Editing a nanobody against a stress-response A/B barrel protein

The target was a stress-response A/B barrel domain-containing protein from Burkholderiales.

Target sequence: MIKHIVMWNIRGETADKKRVSALFVKSRFETLIGVIPGLTSLEVGLDTSGVDYACDVVLYTEFADQQALENYATHPEHLRVKQEIGDLRISRYQVDYPWDVAETVERAI

Starting nanobody, numbered sequentially rather than by an antibody scheme: QVQLVESGGGVVQAGGSLRLSCAASGSLDNVIYSAWYRQAPGNVRRLVAAILPEVDYINYEDSVRGRFTISRDNAENTVSLQMNSLKPEDTAIYYCNVLRSLKNRNQVVDSWGQGTQVTVSS

Predicted complex (target, then binder):
């Protein structure tokens, strides 16, 4: 399993305007649920911390394997969402990493 | 809850103009996003033009930039699409889309019209 985590800052002069735009971004990415082969989890989070170094929006996704993640990058439905969002995303930060729940996760109690 | 109704479609010669309008059957509060999409036969529905009024952001598909103009009337809660220099490839069903936030706010409502046909004859 691959975790693909992307954070953006969003266009907007004020926190309220940024939040409006972030809700739009969230709604468009959520249309990908059940549509992208190998996309096994999708969540969009909006920042509530308000600290100076916070991003505005996080996309959290899980993919079955690296091939599924690569196919997602060019999938027509993903490209549609990118077009809809346009230039609202003004900065991007990303971390991708492998995760195997069967091999690696020991939960703290 | 809110129904959207498109109007202004029809048949027009290439090079002509049409103006689409989208009206709501009820109150539209907290509008985040108003847009026009189109769907040609055998194709997926694609974005044509969108406006996010709170952030003064307007987005056009490249093929319509400079020919189409989206506008919003806040008092009437309507969104319009002025389509100039129409081409046969603009032939499609055009759909109005509005996204609203619910008060108190991690929830949104996505509303779609039934569509209006635009046919551009060569």
């Amino acid at each position: 399993m691959i975790k693909h985590i992307v954070m953006w800052n969003i266009r907007g002069e004020t926190a309220d305007k940024k939040r409006v735009s972030a809700l739009f971004v969230k709604s468009r990415f959520e249309t990908l649920i059940g549509v992208i082969p190998g996309l096994t989890s999708l969540e969009v989070g909006l920042d509530t911390s308000g600290v100076d170094y916070a991003c505005d929006v996080v996309l959290y996704t899980e993919f079955a394997d690296q091939q599924a993640l690569e196919n997602y990058a060019t999938h027509p439905e993903h490209l549609r969402v990118k077009q809809e969002i346009g230039d609202l995303r003004i900065s991007r930060y990303q971390v991708d990493y492998p995760w195997d729940v069967a091999e690696t996760v020991e939960r703290a109690i | 809850q809110v129904q959207l109704v498109e109007s202004g479609g029809g048949v027009v010669q290439a090079g002509g103009s049409l103006r689409l309008s989208c009206a709501a059957s009820g109150s539209l509060d907290n509008v985040i996003y108003s847009a026009w999409y189109r769907q040609a036969p055998g194709n997926v529905r694609r974005l044509v033009a969108a406006i996010l009024p709170e952030v003064d952001y307007i987005n056009y598909e490249d093929s319509v930039r400079g020919r189409f103009t989206i506008s919003r009337d806040n008092a009437e809660n309507t969104v319009s699409l002025q389509m100039n220099s129409l081409k046969p490839e603009d032939t499609a069903i055009y759909y109005c889309n509005v996204l609203r936030s619910l008060k108190n706010r991690n929830q949104v409502v996505d509303s779609w019209g039934q569509g209006t046909q635009v046919t551009v004859s060569s």

All structures and binding changes here were predicted by computer, not measured.

The first mutant, L52F/N106D, improved predicted recognition over the starting design. In the binder's CDR2, L52 had rested against target F24, and the larger F52 also reached target L88, plausibly covering more of that hydrophobic patch. In CDR3, N106 had grazed target R19 and L23, while D106 grazed only L23. Elsewhere, binder V55 gained target R11 and binder L99 lost target S27. Neither edit was tested alone, and both were carried forward in the incumbent, meaning the best design so far.

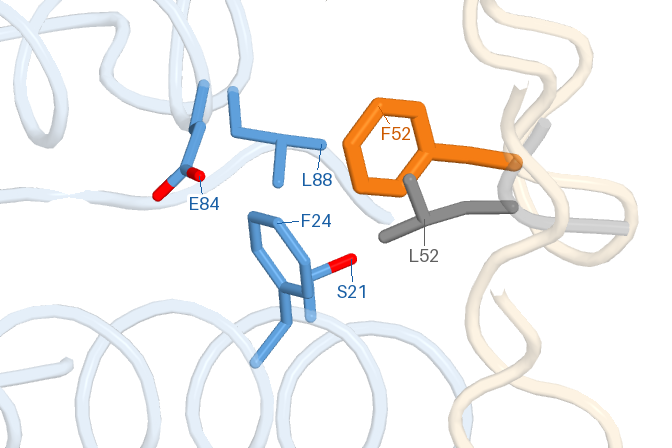
L52F beside target S21, F24, E84 and L88, with the old side chain gray, the new one orange and target residues blue. The close-ups each come from a single predicted structure, whose polar contacts are dashed; the discussion ignores those that don't recur across predictions.

I32V/V108T appeared to compromise modelled binding severely, so the incumbent stayed. I32 in CDR1 had leaned on target V20, and V108 in CDR3 had brushed target L23 and S27. The mutant could not be placed reliably, leaving no new contacts to read. Shortening one side chain and making the other polar may have weakened the hydrophobic cover over this helix.

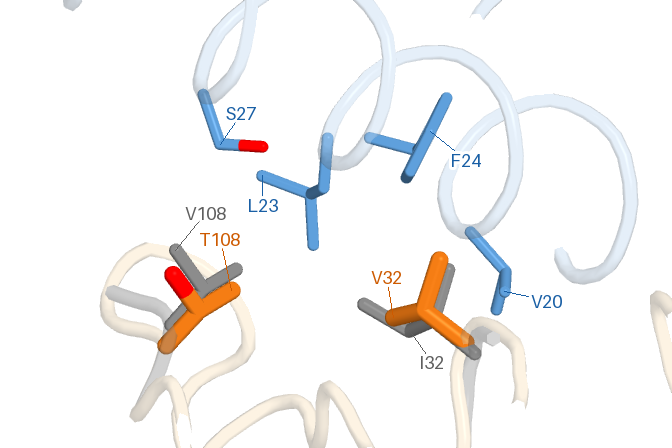
I32V and V108T laid onto the earlier pose, near target V20, L23, F24 and S27.

The L99D/D106Y mutant was predicted to associate far less readily than the incumbent. The binder adopted a different pose, in which CDR3 position 99 gave up its packing against target F24 for a salt bridge with target K17. Position 106 exchanged a faint contact with target L23 for one with R11. A carboxylate is costly to bury against an aromatic ring, which may explain the move, and a new salt bridge need not mean a better interface.

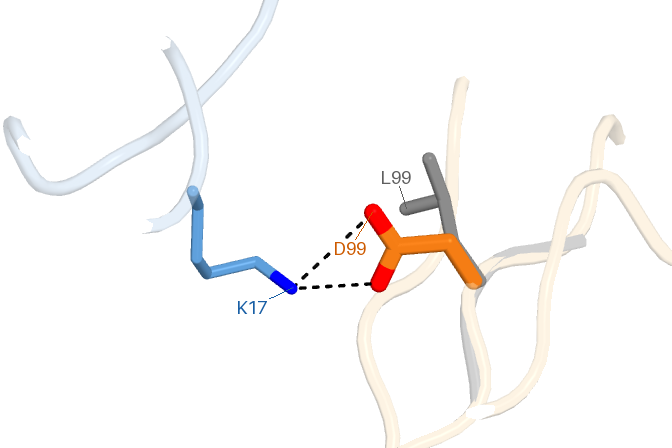
L99D and target K17, with the old binder laid onto the new pose.

With Y33M/D106A, computed recognition was much poorer than the incumbent's, and no dependable pose emerged. Y33 in CDR1 had lain against target F24, whereas binder D106 only skimmed target L23. The edits removed an aromatic ring and a negative charge, but those earlier contacts did not reveal which mattered.

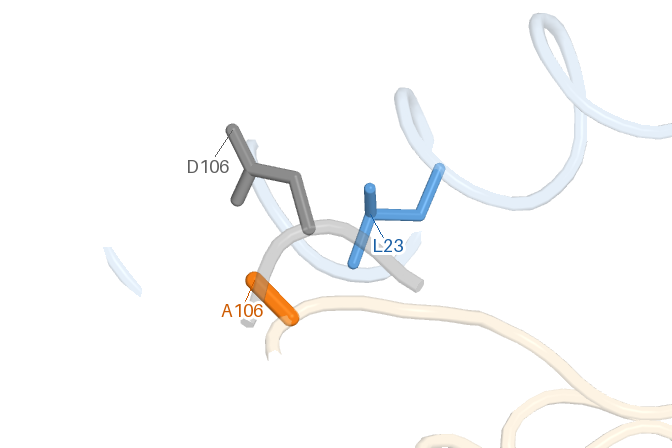
D106A superimposed on the earlier pose, beside target L23.

F52Y/Y57F, both in CDR2, appeared to weaken predicted binding. Y52 kept target F24 and L88 and added a hydrogen bond to the backbone of target E84. F57 still lay against target R11, D87 and L88, but lacked the tyrosine's hydrogen bond to the D87 backbone. In effect a hydroxyl moved between rings. Perhaps the new bond did not repay the cost of stripping water from that group, or the old bond was worth more.

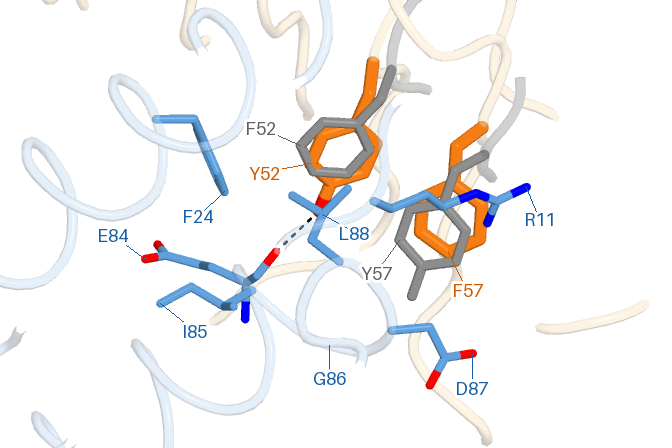
F52Y and Y57F among target R11, F24, E84, D87 and L88.

I32W/V55S was expected to associate much less readily than the incumbent. The binder sat differently, with W32 against target F24 and L88, whereas I32 had met V20. In CDR2, V55 had packed against target R11, but S55 only grazed target S27. The bulky tryptophan may have fitted poorly in the old arrangement and claimed the patch that binder F52 had occupied.

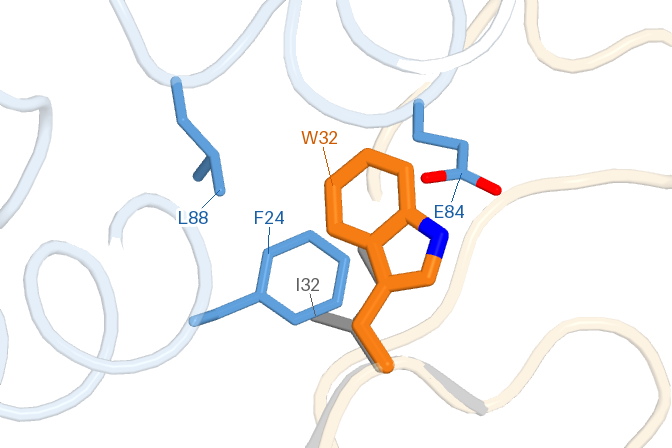
I32W with target F24, E84 and L88, the old binder overlaid on the new pose.

In the Y33F/F52N mutant, predicted recognition was about equal to that of the incumbent, which was retained. N52 lost target F24 and L88 and merely brushed V20, while F33 spread from target F24 to V20, S21 and L88 as well. This suggested that one ring could stand in for another on the patch. Binder Y57 moved its hydrogen bond from the backbone of target D87 to that of E84. Binder D56 gained a backbone hydrogen bond to target R11 and binder L99 regained target S27, while binder E54 and V55 lost target V20 and R11, respectively.

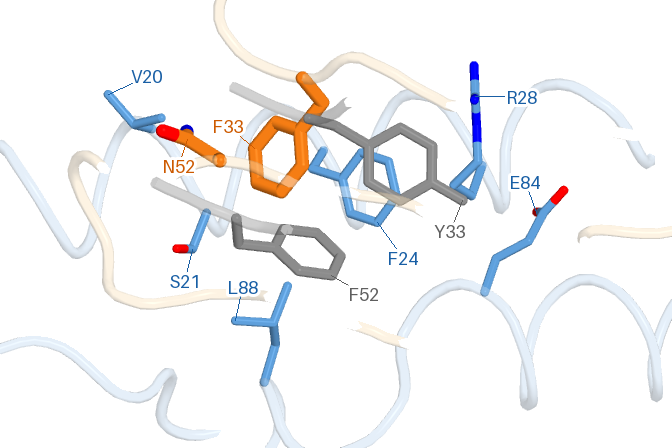
Y33F and F52N with target V20, S21, F24, R28, E84 and L88.

I32R/V108S appeared to damage computed binding badly, and its placement was uncertain. Binder I32, formerly against target V20, became long and charged, while binder V108, near target L23 and S27, became small and polar. As with I32V/V108T, a nonpolar stretch of helix probably lost suitable partners, though the two positions again could not be separated.

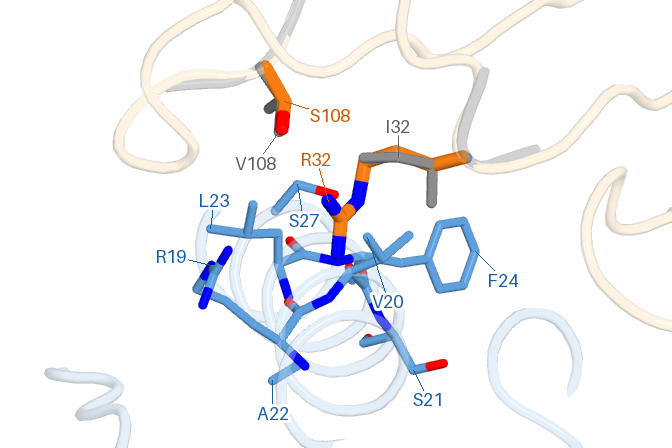
I32R and V108S laid onto the earlier pose, along target R19, V20, L23, F24 and S27.

V55P/Y57I was modelled as associating far less readily than the incumbent, with no trustworthy pose. Binder V55 had contacted target R11, and binder Y57 had spanned the target's loop residues R11, D87 and L88. Isoleucine offers neither a broad ring nor a hydroxyl for the D87 backbone, and proline restricts loop shape, so either edit could have disrupted CDR2.

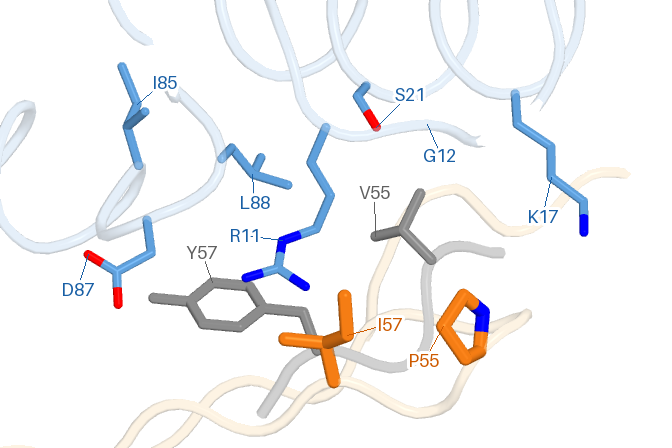
V55P and Y57I superimposed on the earlier pose, near target R11, K17, D87 and L88.

For F52I/V108F, predicted recognition was poorer than the incumbent's. F108 turned a glancing contact into packing against target L23, K26 and S27, but I52 held only target F24 and lost L88. Binder L99 and D106 picked up target S27 and K26, while binder I32 and V55 let go of target V20 and R11. Binder Y57 gained a hydrogen bond to the target's I85 backbone but stopped packing against D87. The gains around CDR3 apparently could not offset the losses in the other loops.

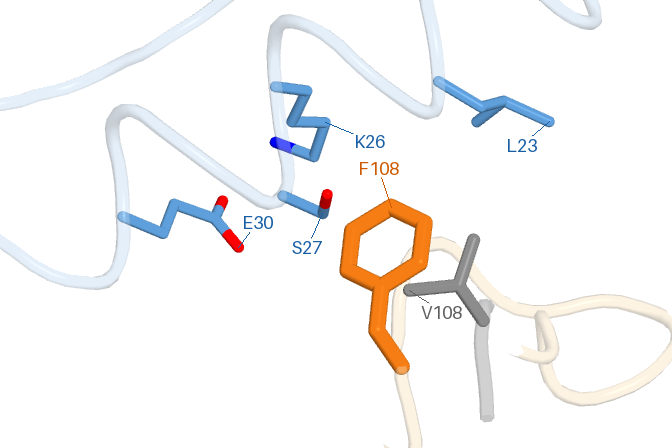
V108F beside target L23, K26, S27 and E30.

F52G/L99V appeared to reduce modelled binding. Binder V99 still reached target F24, but G52, having no side chain, made no consistent contact in place of the ring's hold on target F24 and L88. The pose shifted, separating binder E54 from target V20 and binder V55 from target R11, and breaking binder Y57's bond to the target's D87 backbone. The ring may therefore have helped seat its CDR2 neighbours.

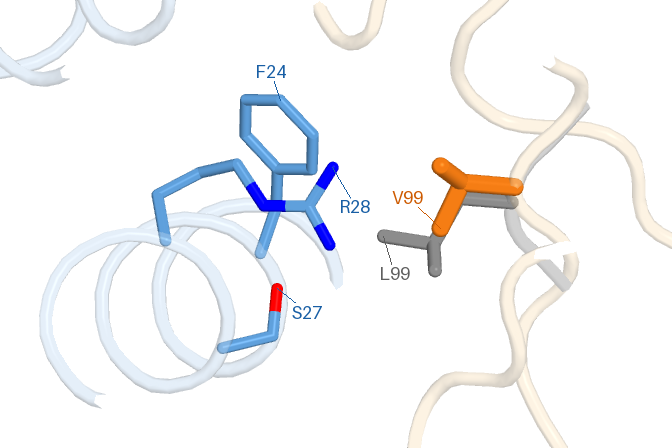
L99V with target F24, S27 and R28.

V55S/D110R was predicted to engage the target much less readily than the incumbent and could not be positioned with confidence. D110 in CDR3 had formed a salt bridge with target R28, so arginine there would be expected to replace attraction with repulsion. Serine also removed the nonpolar side chain that had met target R11, so the charge reversal could not take all the blame.

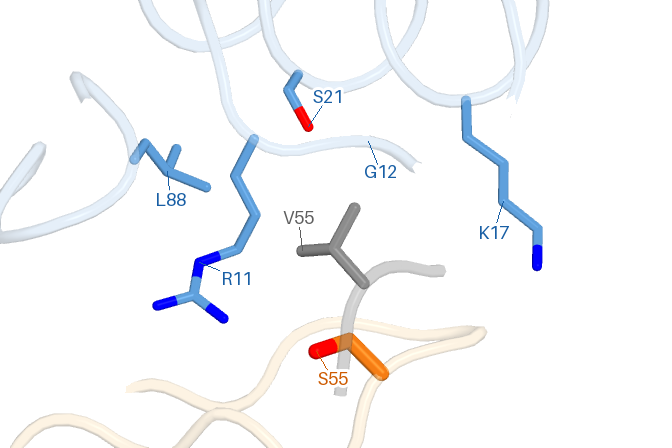
V55S laid onto the earlier pose, near target R11, G12, K17, S21 and L88.

With N59H/N97Y, computed recognition fell below the incumbent's. N59 in CDR2 had hydrogen-bonded to the backbone of target Q83, and N97 in CDR3 to target R28. The mutant bound in another pose, with H59 against target L23 and Y97 against target K17. The compact asparagines probably suited polar sites where larger rings could not keep the same geometry.

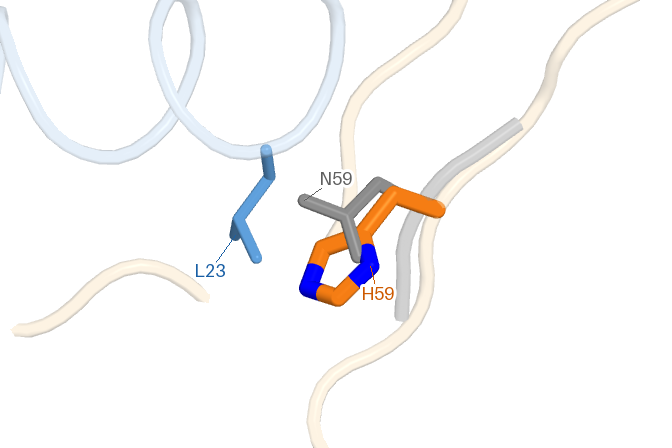
N59H and target L23, with the old binder overlaid on the new pose.

Y33R/Y57W appeared to compromise predicted binding. Binder R33 still touched target F24 but brought a positive charge close to target R28. Binder W57 added target G86 to the packing against R11, D87 and L88, yet lost the hydrogen bond to the D87 backbone. Repulsion, the missing bond or both may have outweighed the wider coverage.

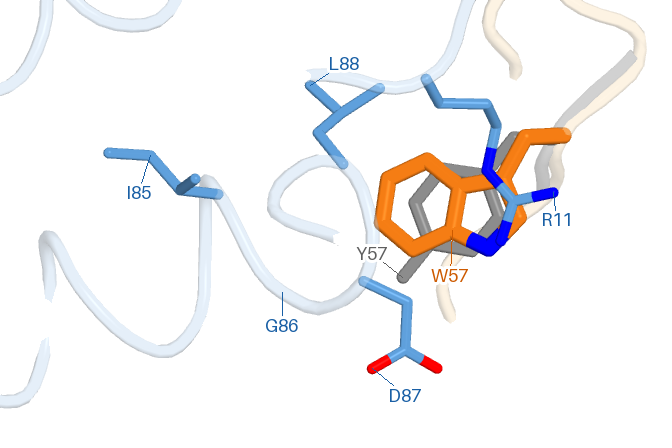
Y57W among target R11, I85, G86, D87 and L88.

V55Y/L99T was expected to associate far less readily than the incumbent, and no reliable complex was obtained. Tyrosine may have been too large where binder V55 met target R11. Threonine, shorter and more polar than binder L99, may also have been a poor partner for target F24.

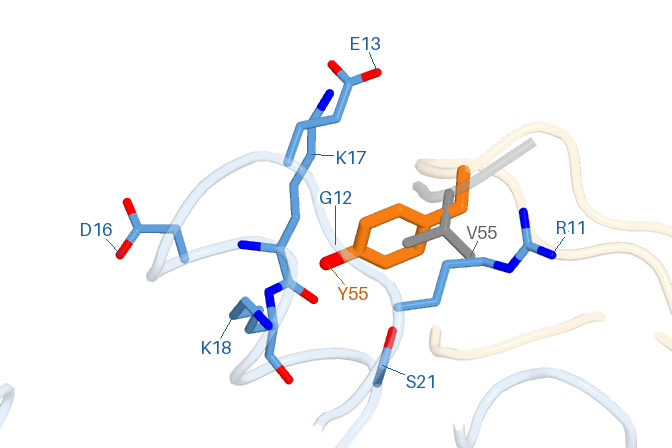
V55Y superimposed on the earlier pose, near target R11, G12, E13, K17 and S21.

In Y33F/F52V, modelled recognition was much poorer than the incumbent's. Binder F33 kept target F24, but V52 lost it and only skimmed target S21 and L88, while binder L99 regained target S27. This mutant differed from Y33F/F52N only at position 52, yet here F33 did not extend to target L88. That missing compensation may explain why valine fared worse than asparagine despite being more hydrophobic.

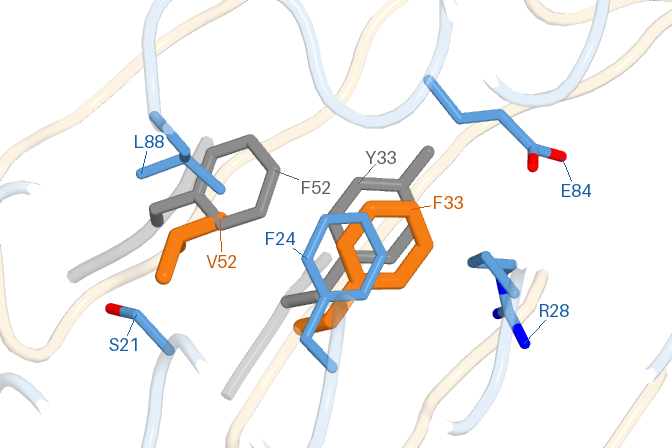
Y33F and F52V with target S21, F24, R28, E84 and L88.

Y33F/N97A appeared to cut predicted binding sharply and left the pose unresolved. Position 33 retained a ring like the one that had met target F24, but alanine could not reproduce binder N97's hydrogen bond to target R28. Since Y33F had been tolerated alongside F52N, suspicion fell on N97A, although the different backgrounds prevented a firm conclusion.

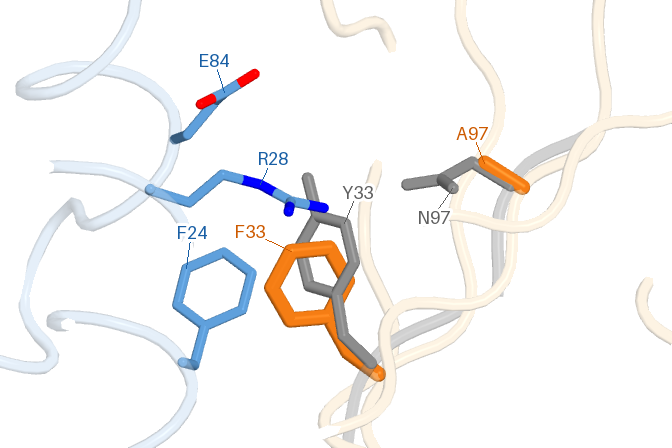
Y33F and N97A laid onto the earlier pose, beside target F24, R28 and E84.

Y33S/V55I was predicted to associate more readily than the incumbent and replaced it. Binder S33 still contacted target F24 despite its small size, and I55 kept target R11 while extending to K17. Binder I32 gained target L23, and binder L99 regained target S27. Isoleucine plausibly suited the aliphatic stems of arginine and lysine, while serine may have let neighbouring residues settle closer to the helix. Their separate contributions were unknown, and both edits were kept.

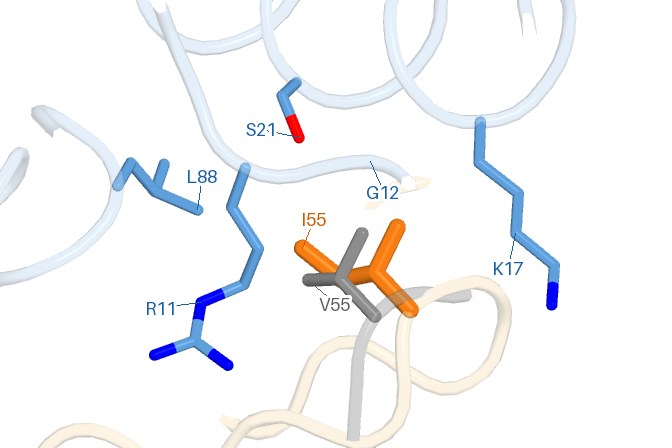
V55I with target R11, G12, K17, S21 and L88.

The best design overall was Y33S/L52F/V55I/N106D, with a confidently modelled interface and far better predicted binding than the start.

Final sequence: QVQLVESGGGVVQAGGSLRLSCAASGSLDNVISSAWYRQAPGNVRRLVAAIFPEIDYINYEDSVRGRFTISRDNAENTVSLQMNSLKPEDTAIYYCNVLRSLKNRDQVVDSWGQGTQVTVSS

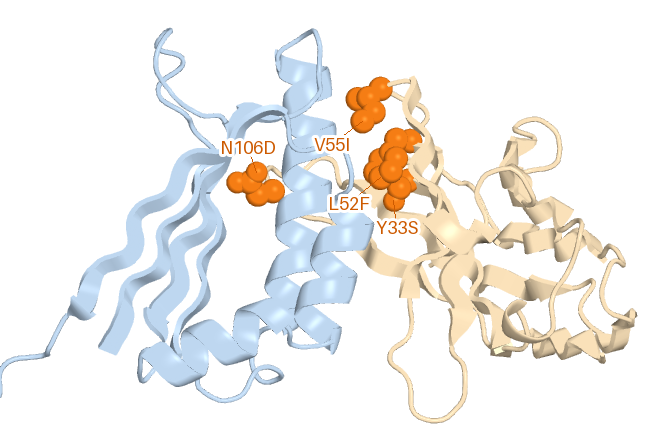
The whole final complex, with the target pale blue, the binder pale orange and side chains that differ from the start as orange spheres.

The predictions favored a largely nonpolar surface over target V20, L23, F24 and L88, supplied by binder I32, F52, L99 and V108. Phenylalanine at 52 bridged target F24 and L88, and its replacement was tolerated only when binder F33 took over that role. With F52 present, position 33 could be as small as serine. Toward target R11 and K17, the preferred design carried a branched aliphatic residue at 55, while tyrosine at 57 combined loop packing with a hydrogen bond to the target backbone.

Around that core, they favored compact polar partners: binder N97 and D110 for target R28, and binder N59 for the backbone of target Q83 and E84. Framework residues Y37, V44 and L47 also met the target helix spanning P76 to E84, but were never varied. The changes to avoid, as inferred from paired edits, were positive charge near target R28, polar replacements at binder 99 or 108, bulk or charge at 32, and loss of the hydrogen-bonding groups at 57, 59 and 97.